# Reading nanobody edits against MLP-like protein 329

The target is MLP-like protein 329, a plant protein from the Brassicales, and the sequence here may cover just one domain. The site in question is mostly β-strand surface, bordered by helices and loops, with a mix of nonpolar, polar and charged side chains.

Target sequence: MATSGTYVTEVPLKGSADKHYKRWRDENHLFPDAIGHHIQGVTVHDGEWDSHEAIKIWNYTCDGKPEVFKERKEIDDENMVITFRGLEGHVMEQLKVYDLIYQFSQKSPDDIVCKITMIWEKRTDDSPEPSNYMKFLKSVVADMDEHVLKA

Starting nanobody (VHH): QVQLVESGGGLVQAGGSLRLSCAASGNSSRIVYGGWYRQTPGSQRELVATIFPPEYSPAGNTNYVDSVKGRFTISGDNAKNTVYLQMSSLKPEDTAVYYCNLYFGPSGSDRFYQYWGQGTQVTVSS

Here is the predicted structure of the unmutated complex.
Amino acid sequence: MATSGTYVTEVPLKGSADKHYKRWRDENHLFPDAIGHHIQGVTVHDGEWDSHEAIKIWNYTCDGKPEVFKERKEIDDENMVITFRGLEGHVMEQLKVYDLIYQFSQKSPDDIVCKITMIWEKRTDDSPEPSNYMKFLKSVVADMDEHVLKA
Amino acid sequence: QVQLVESGGGLVQAGGSLRLSCAASGNSSRIVYGGWYRQTPGSQRELVATIFPPEYSPAGNTNYVDSVKGRFTISGDNAKNTVYLQMSSLKPEDTAVYYCNLYFGPSGSDRFYQYWGQGTQVTVSS
Repeated sequence: MATSGTYVTEVPLKGSADKHYKRWRDENHLFPDAIGHHIQGVTVHDGEWDSHEAIKIWNYTCDGKPEVFKERKEIDDENMVITFRGLEGHVMEQLKVYDLIYQFSQKSPDDIVCKITMIWEKRTDDSPEPSNYMKFLKSVVADMDEHVLKA
Repeated sequence: QVQLVESGGGLVQAGGSLRLSCAASGNSSRIVYGGWYRQTPGSQRELVATIFPPEYSPAGNTNYVDSVKGRFTISGDNAKNTVYLQMSSLKPEDTAVYYCNLYFGPSGSDRFYQYWGQGTQVTVSS
């Protein structure tokens, strides 16, 4: 059984890659109003909303289970990539590596794709693979789509 | 050193009420997650109710398992580092050991501090 791995998926979105990238790069404070059934709150612990290496705390519900997650953000403007490096949280009780990578690419004037990459490593052989979290992330990205167009 | 002190359990007749408290003692930062769980012998620990402090979760801050909705209310007091579970209209099926789980968010630290209480028995007689 794999003790570490990488999940990759793509989510088709509408509109401008720049606007979607900005939402994920700088505007996580808008997530609770936009998709409050997934994300109940986001708080900046260190840095600012738009800072490379800002540390943020997320309050969210995955599979009906409210959880907390703390991450450090990395910004790669050249490739339109935002990375959330997992630091602590409920998911980190089972995983010692949990990194979430979002890349936005313009396919045509009104169509973009978000590629989600999850890099993970179990704390123990008994830890479950984090496939439910990938399903959750896909839902978050997909449901944010309509709200990016409104801003 | 943070310790969780659970209180408020005991024996109560069906239809009665109890209020559980989970207080953190010691030098702690602020609560960022609170949960009440329960367990009967031979079963896995079941989530009962959760709370995010409202200043951290403007889009909703409490959640309940279906079997307790409308009967139980979770609440918190961040000034006292305490989480409560108000249980009303108690049924024999609510008999269990109740455990609290708290995460404390960082103040002067990059880490969460997660703690579990030792449990308090609730027994509902028919």

All structures and binding effects here are computed predictions rather than lab measurements. Numbering runs sequentially along each chain, with no antibody scheme. Every edit is in the binder, and each variant is built on and compared with the reference, meaning the best design so far. That is initially the starting nanobody, which has no reliable predicted placement on the target.

## 1. Thr50→Lys and Phe112→Met

All told, the variant with Thr50→Lys in CDR2 and Phe112→Met in CDR3 is predicted to bind the target more weakly. It trades a small polar side chain for a long positive one, and an aromatic ring for a flexible chain. Neither design docks convincingly, so contacts cannot explain the loss. The reference stays.

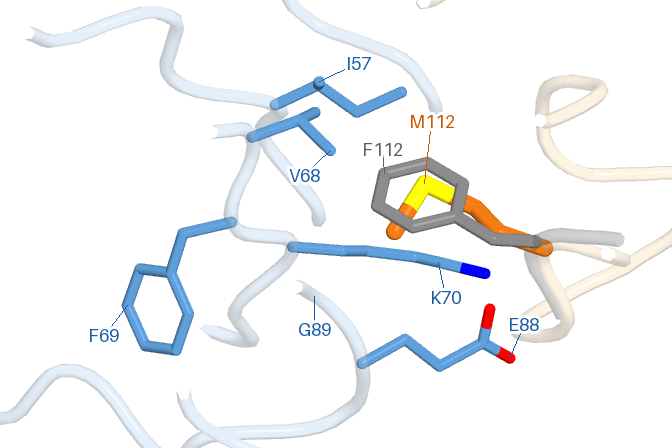
Phe112→Met near target Ile57, Val68, Lys70 and Glu88, with the old side chain gray, the new one orange and target residues blue. The close-ups each come from a single predicted structure, whose polar contacts are dashed; the description keeps to bonds found in a majority of the models.

## 2. Val32→Leu and Phe112→Tyr

With Val32→Leu in CDR1 and Phe112→Tyr in CDR3, predicted binding is diminished. One edit lengthens a nonpolar side chain and the other adds a hydroxyl to the ring. The placement remains uncertain, leaving no trustworthy contacts to interpret, and both edits are dropped.

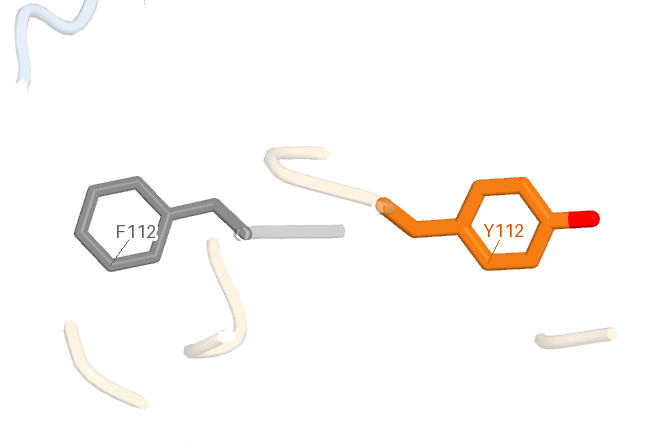
Phe112→Tyr, with the old binder laid onto the new pose and no target residue close enough to draw.

## 3. Ala59→Thr

What happens to predicted binding with Ala59→Thr in CDR2 is that it stays about the same. Threonine adds bulk and a hydroxyl, but with neither design settling onto the target, this says little about the position's preferences. Alanine stays.

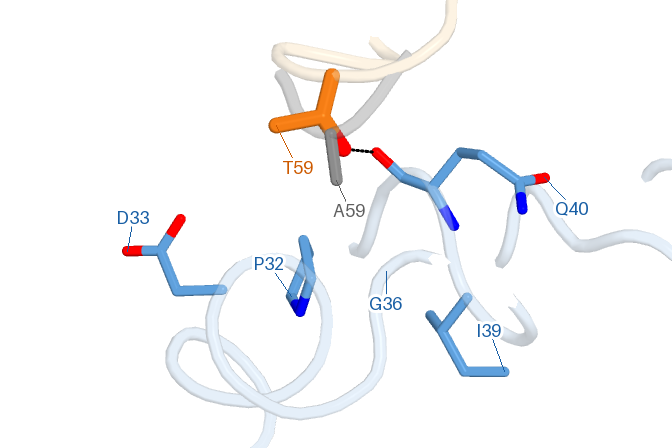
Ala59→Thr near target Pro32, Asp33, Gly36, Ile39 and Gln40.

## 4. Phe112→Leu and Gln114→Asn

All told, the variant with Phe112→Leu and Gln114→Asn, both in CDR3, is predicted to bind more strongly. A credible complex now appears. Binder Leu112 rests against target Val68, Lys70 and Glu88, while binder Asn114 hydrogen-bonds to target Glu93.

Lysine and glutamate have hydrocarbon stems that a leucine can lie along, and asparagine's amide is a natural donor for a carboxylate. Either edit could be responsible, and both enter the new reference.

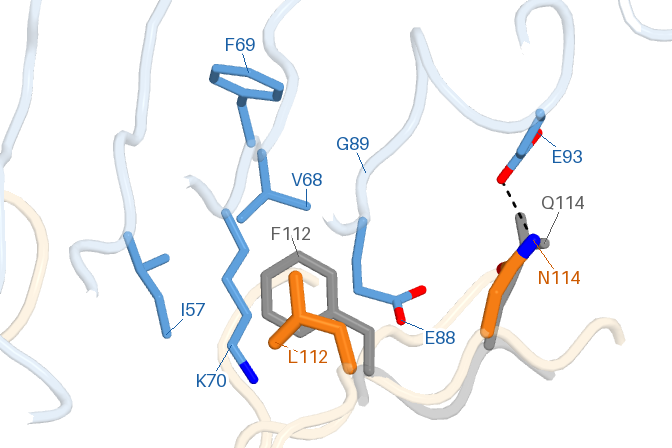
Phe112→Leu and Gln114→Asn near target Ile57, Val68, Lys70, Glu88 and Glu93.

## 5. Tyr56→Pro and Asp110→Thr

With Tyr56→Pro in CDR2 and Asp110→Thr in CDR3, predicted binding is greatly diminished. In the reference, binder Tyr56 lies against target Thr43 and makes a backbone hydrogen bond to target Asn59. Binder Asp110 makes one to target Lys70. The variant has no dependable placement.

Proline restricts the backbone and lacks an amide hydrogen, so it may distort CDR2, though the threonine could also contribute. Neither is kept.

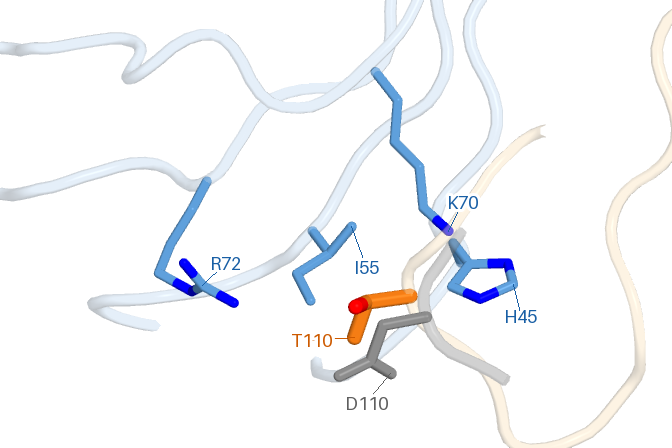
Asp110→Thr near target His45, Ile55, Lys70 and Arg72.

## 6. Tyr33→Phe

What happens to predicted binding with Tyr33→Phe in CDR1 is that it goes up. The tyrosine sits against target Val68 and His90. Phenylalanine keeps those contacts and also reaches target Pro66.

The only chemical difference is the hydroxyl, which has no evident hydrogen-bond partner on the target. A plain ring probably fits this largely nonpolar patch better. Phe33 joins the reference.

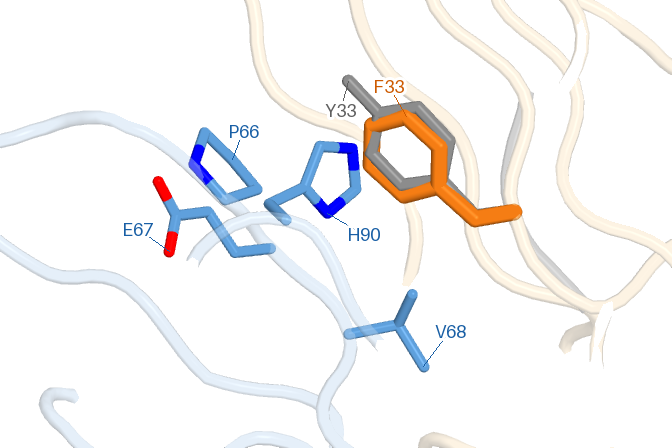
Tyr33→Phe near target Pro66, Glu67, Val68 and His90.

## 7. Ser57→Asp and Ser109→Ala

All told, the variant with Ser57→Asp in CDR2 and Ser109→Ala in CDR3 is predicted to bind far more weakly. Binder Ser57 normally nestles against target Gln40 and hydrogen-bonds to target Asn59, while binder Ser109 makes a backbone hydrogen bond to target His45. After the edits, the nanobody cannot be placed reliably.

Alanine could in principle keep a backbone bond, whereas aspartate brings charge and bulk to a close polar contact. That makes position 57 the likelier cause, without isolating it. Both serines stay.

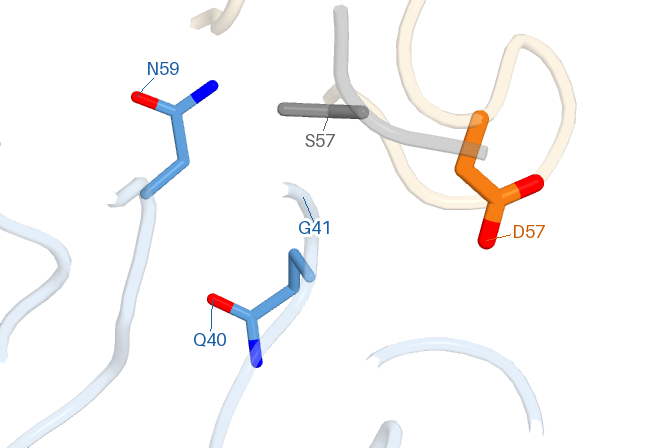
Ser57→Asp near target Gln40, Gly41 and Asn59, with the variant laid onto the earlier design's pose.

## 8. Pro58→Leu and Arg111→Glu

With Pro58→Leu in CDR2 and Arg111→Glu in CDR3, predicted binding is sharply diminished. In the reference, binder Pro58 leans on target Pro32 and binder Arg111 forms a salt bridge with target Glu88. The variant loses any well-defined docking.

Reversing the charge would turn that attraction into repulsion, and removing proline may loosen CDR2. Their shares of the loss are unknown, and both are discarded.

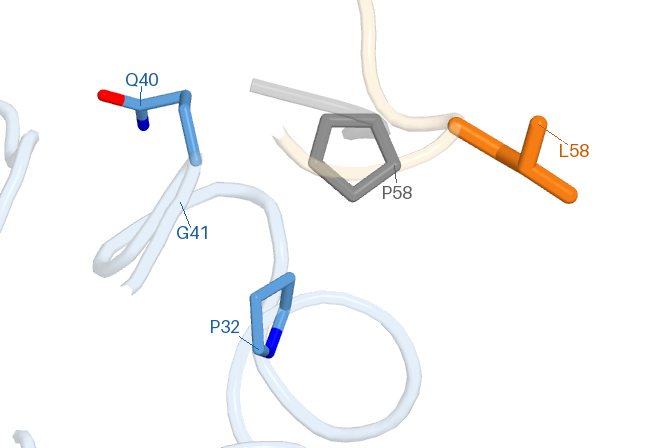
Pro58→Leu near target Pro32, Gln40 and Gly41.

## 9. Gly108→Ile and Asp110→Ile

What happens to predicted binding with Gly108→Ile and Asp110→Ile, both in CDR3, is that it stays roughly put. Binder Gly108 only grazes target His45, and its replacement finds no lasting contact. Binder position 110 goes from a backbone hydrogen bond with target Lys70 to merely brushing it. Elsewhere, binder Leu112 picks up target Ile57, while binder Ser109 loses its bond to target His45.

Either the changes offset each other or this stretch contributes little. Tolerating isoleucine at 110 also hints that proline was the bigger problem in variant 5. The reference is unchanged.

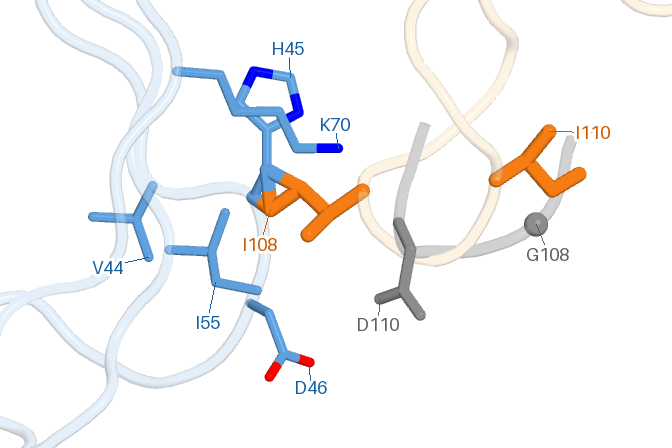
Asp110→Ile and Gly108→Ile near target His45, Ile55 and Lys70, with the old binder laid onto the new pose.

## 10. Phe104→Leu

All told, the Phe104→Leu variant is predicted to bind more strongly. Neither side chain at this CDR3 position keeps a steady hold on the target, so contacts do not explain the gain. An effect on loop shape is possible, but that is a guess. Leu104 is carried forward.

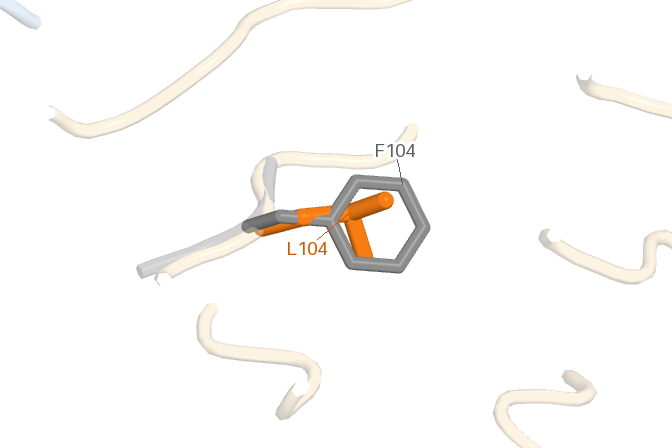
Phe104→Leu, with no target residue close enough to draw.

## 11. Val32→Pro and Leu112→Ile

With Val32→Pro in CDR1 and Leu112→Ile in CDR3, predicted binding is greatly diminished. Binder Val32 only skims target Ile57 and Val68, whereas proline sits against Val68 and makes a backbone hydrogen bond to target Asn59. Binder Ile112 keeps leucine's contacts with target Lys70 and Glu88, including a backbone bond to Glu88, but loses target Ile57.

CDR2 changes too. Binder residues 56 and 57 both lose their hydrogen bonds to target Asn59, and binder Ala59 leaves target Gly36. Binder Ser57 bonds to the backbone of target Gln40 instead, and binder Asn114 gains contact with target Glu93. The new contacts apparently fail to compensate, though neither edit can be singled out. The reference stands.

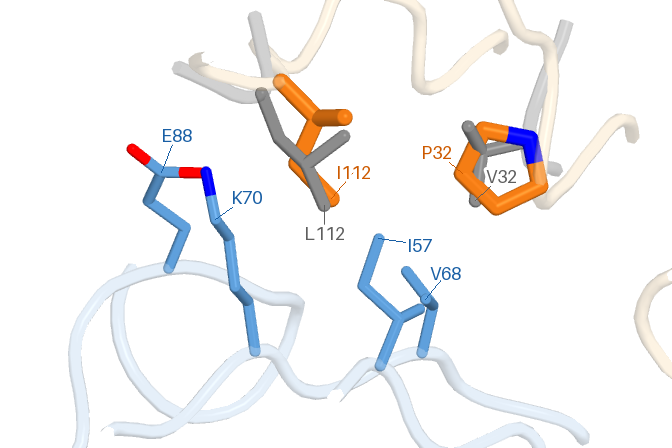
Leu112→Ile and Val32→Pro near target Ile57, Val68, Lys70 and Glu88.

## 12. Pro58→Lys

What happens to predicted binding with Pro58→Lys in CDR2 is that it goes down. Lysine gives up proline's contact with target Pro32 for a salt bridge to target Asp33 and a main-chain hydrogen bond with target Gln40.

That looks attractive locally, but binder residues 56 and 57 again let go of target Asn59, which bonds to the backbone of binder Val32 instead. Binder Ala59 also loses target Pro32. Proline probably holds the loop in a shape that serves its neighbors, which would fit variant 8 too. It stays.

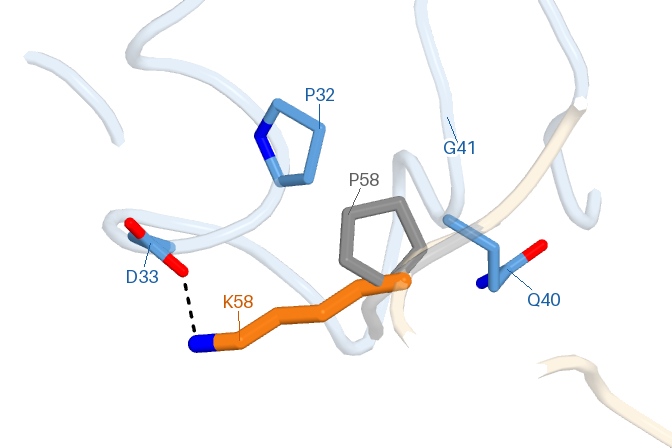
Pro58→Lys near target Pro32, Asp33, Gln40 and Gly41.

## 13. Tyr56→Asp and Gly105→Leu

All told, the variant with Tyr56→Asp in CDR2 and Gly105→Leu in CDR3 is predicted to bind more strongly. Binder Asp56 retains tyrosine's contact with target Thr43 and the backbone bond to target Asn59, so these do not require a ring. Binder Leu105 settles against target His45, where glycine offered no steady contact, while binder Ser109 loses its bond to that histidine.

Covering the histidine ring with a nonpolar side chain is a plausible source of the gain, but the edits are not tested separately. Both enter the reference.

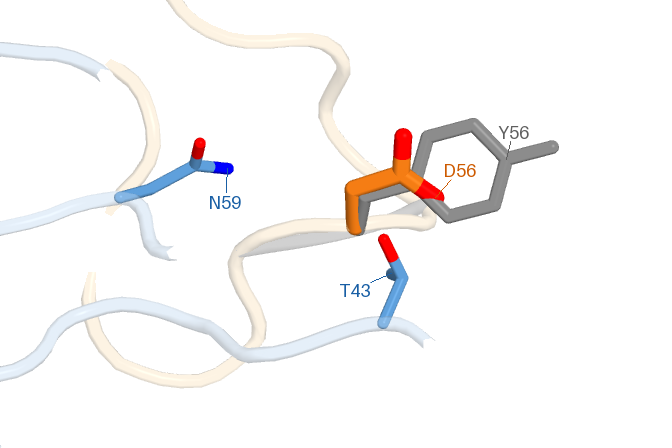
Tyr56→Asp near target Thr43 and Asn59.

## 14. Leu112→Phe

With Leu112→Phe, restoring the original CDR3 residue, predicted binding is sharply diminished. Phenylalanine keeps leucine's contacts with target Lys70 and Glu88, backbone bond included, and adds target Ile57 and Val68. However, binder Asn101 loses its hydrogen bond to target His90, and binder Tyr103 loses its bonds to the backbone of target Gly89 and His90.

The larger ring probably nudges CDR3 out of alignment, so touching more of the target locally costs polar contacts nearby. This single edit also suggests that leucine contributed in variant 4. Leu112 stays.

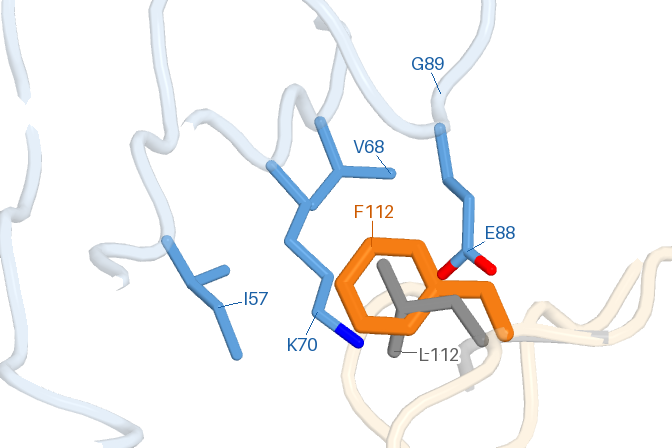
Leu112→Phe near target Ile57, Val68, Lys70, Glu88 and Gly89.

## 15. Thr50→Leu and Tyr103→Ser

What happens to predicted binding with Thr50→Leu in CDR2 and Tyr103→Ser in CDR3 is that it falls steeply. In the reference, binder Thr50 touches target Pro66. Binder Tyr103 lies across target Val68, Gly89 and His90, hydrogen-bonding to the backbone of the latter two and to target Glu93. The variant has no credible placement.

Serine keeps a hydroxyl but lacks tyrosine's reach and surface, making it the natural suspect, although leucine might also crowd target Pro66. Neither is kept.

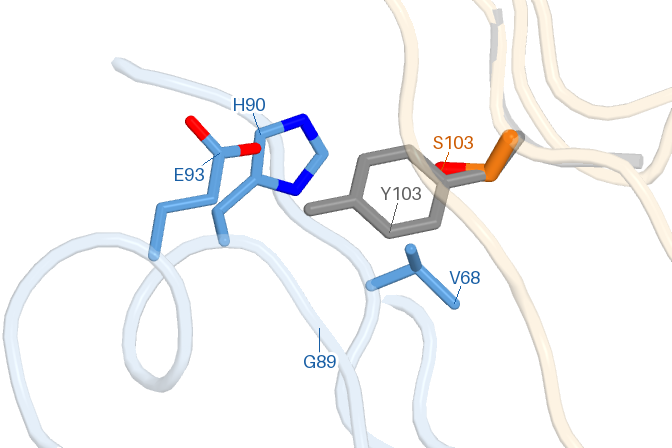
Tyr103→Ser near target Val68, Gly89, His90 and Glu93, with the variant laid onto the earlier design's pose.

## The best design and what the target wants

Variant 13 is the best overall, carrying Tyr33→Phe, Tyr56→Asp, Phe104→Leu, Gly105→Leu, Phe112→Leu and Gln114→Asn. It is predicted to bind far better than the start, with a confidently modelled interface.

Final sequence: QVQLVESGGGLVQAGGSLRLSCAASGNSSRIVFGGWYRQTPGSQRELVATIFPPEDSPAGNTNYVDSVKGRFTISGDNAKNTVYLQMSSLKPEDTAVYYCNLYLLPSGSDRLYNYWGQGTQVTVSS

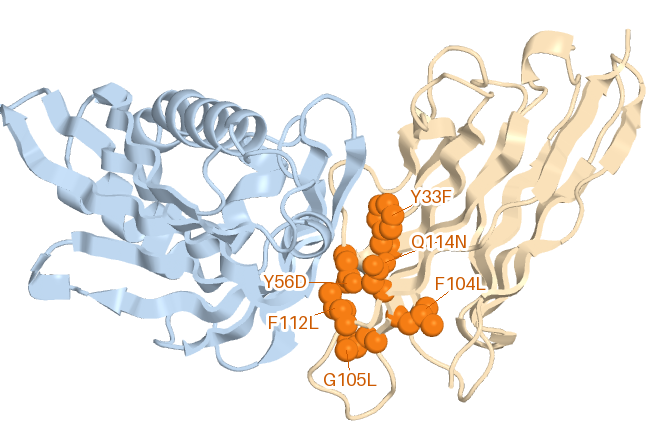
The final complex, with the target pale blue, the binder pale orange and side chains that differ from the start as orange spheres.

The predictions favor a plain aromatic ring at binder position 33, covering target Pro66, Val68 and His90. Binder Leu47, Thr50, Phe52 and Asn63 also gather around that proline. In CDR2, they favor a small polar Ser57 and a rigid Pro58, with the backbone of residue 56 and Ser57 bonding to target Asn59 and binder Ala59 pairing with the main chain of target Gln40.

In and just after CDR3, the modelled interface uses hydrogen-bonding side chains: binder Asn101 and Tyr103 at target His90, and binder Tyr103, Asn114 and Trp116 at target Glu93. The predictions also favor a positive Arg111 facing target Glu88 and leucines at binder positions 104, 105 and 112, though the role of 104 is unexplained.

The clearest things to avoid in the binder are phenylalanine at 112 and lysine at 58. Proline at 32 or 56, acids at 57 or 111 and a small residue at 103 are suspect, but appear only in paired edits. Above all, the predictions favor preserving the hydrogen bonds around target Asn59 and His90 over adding contacts that displace them.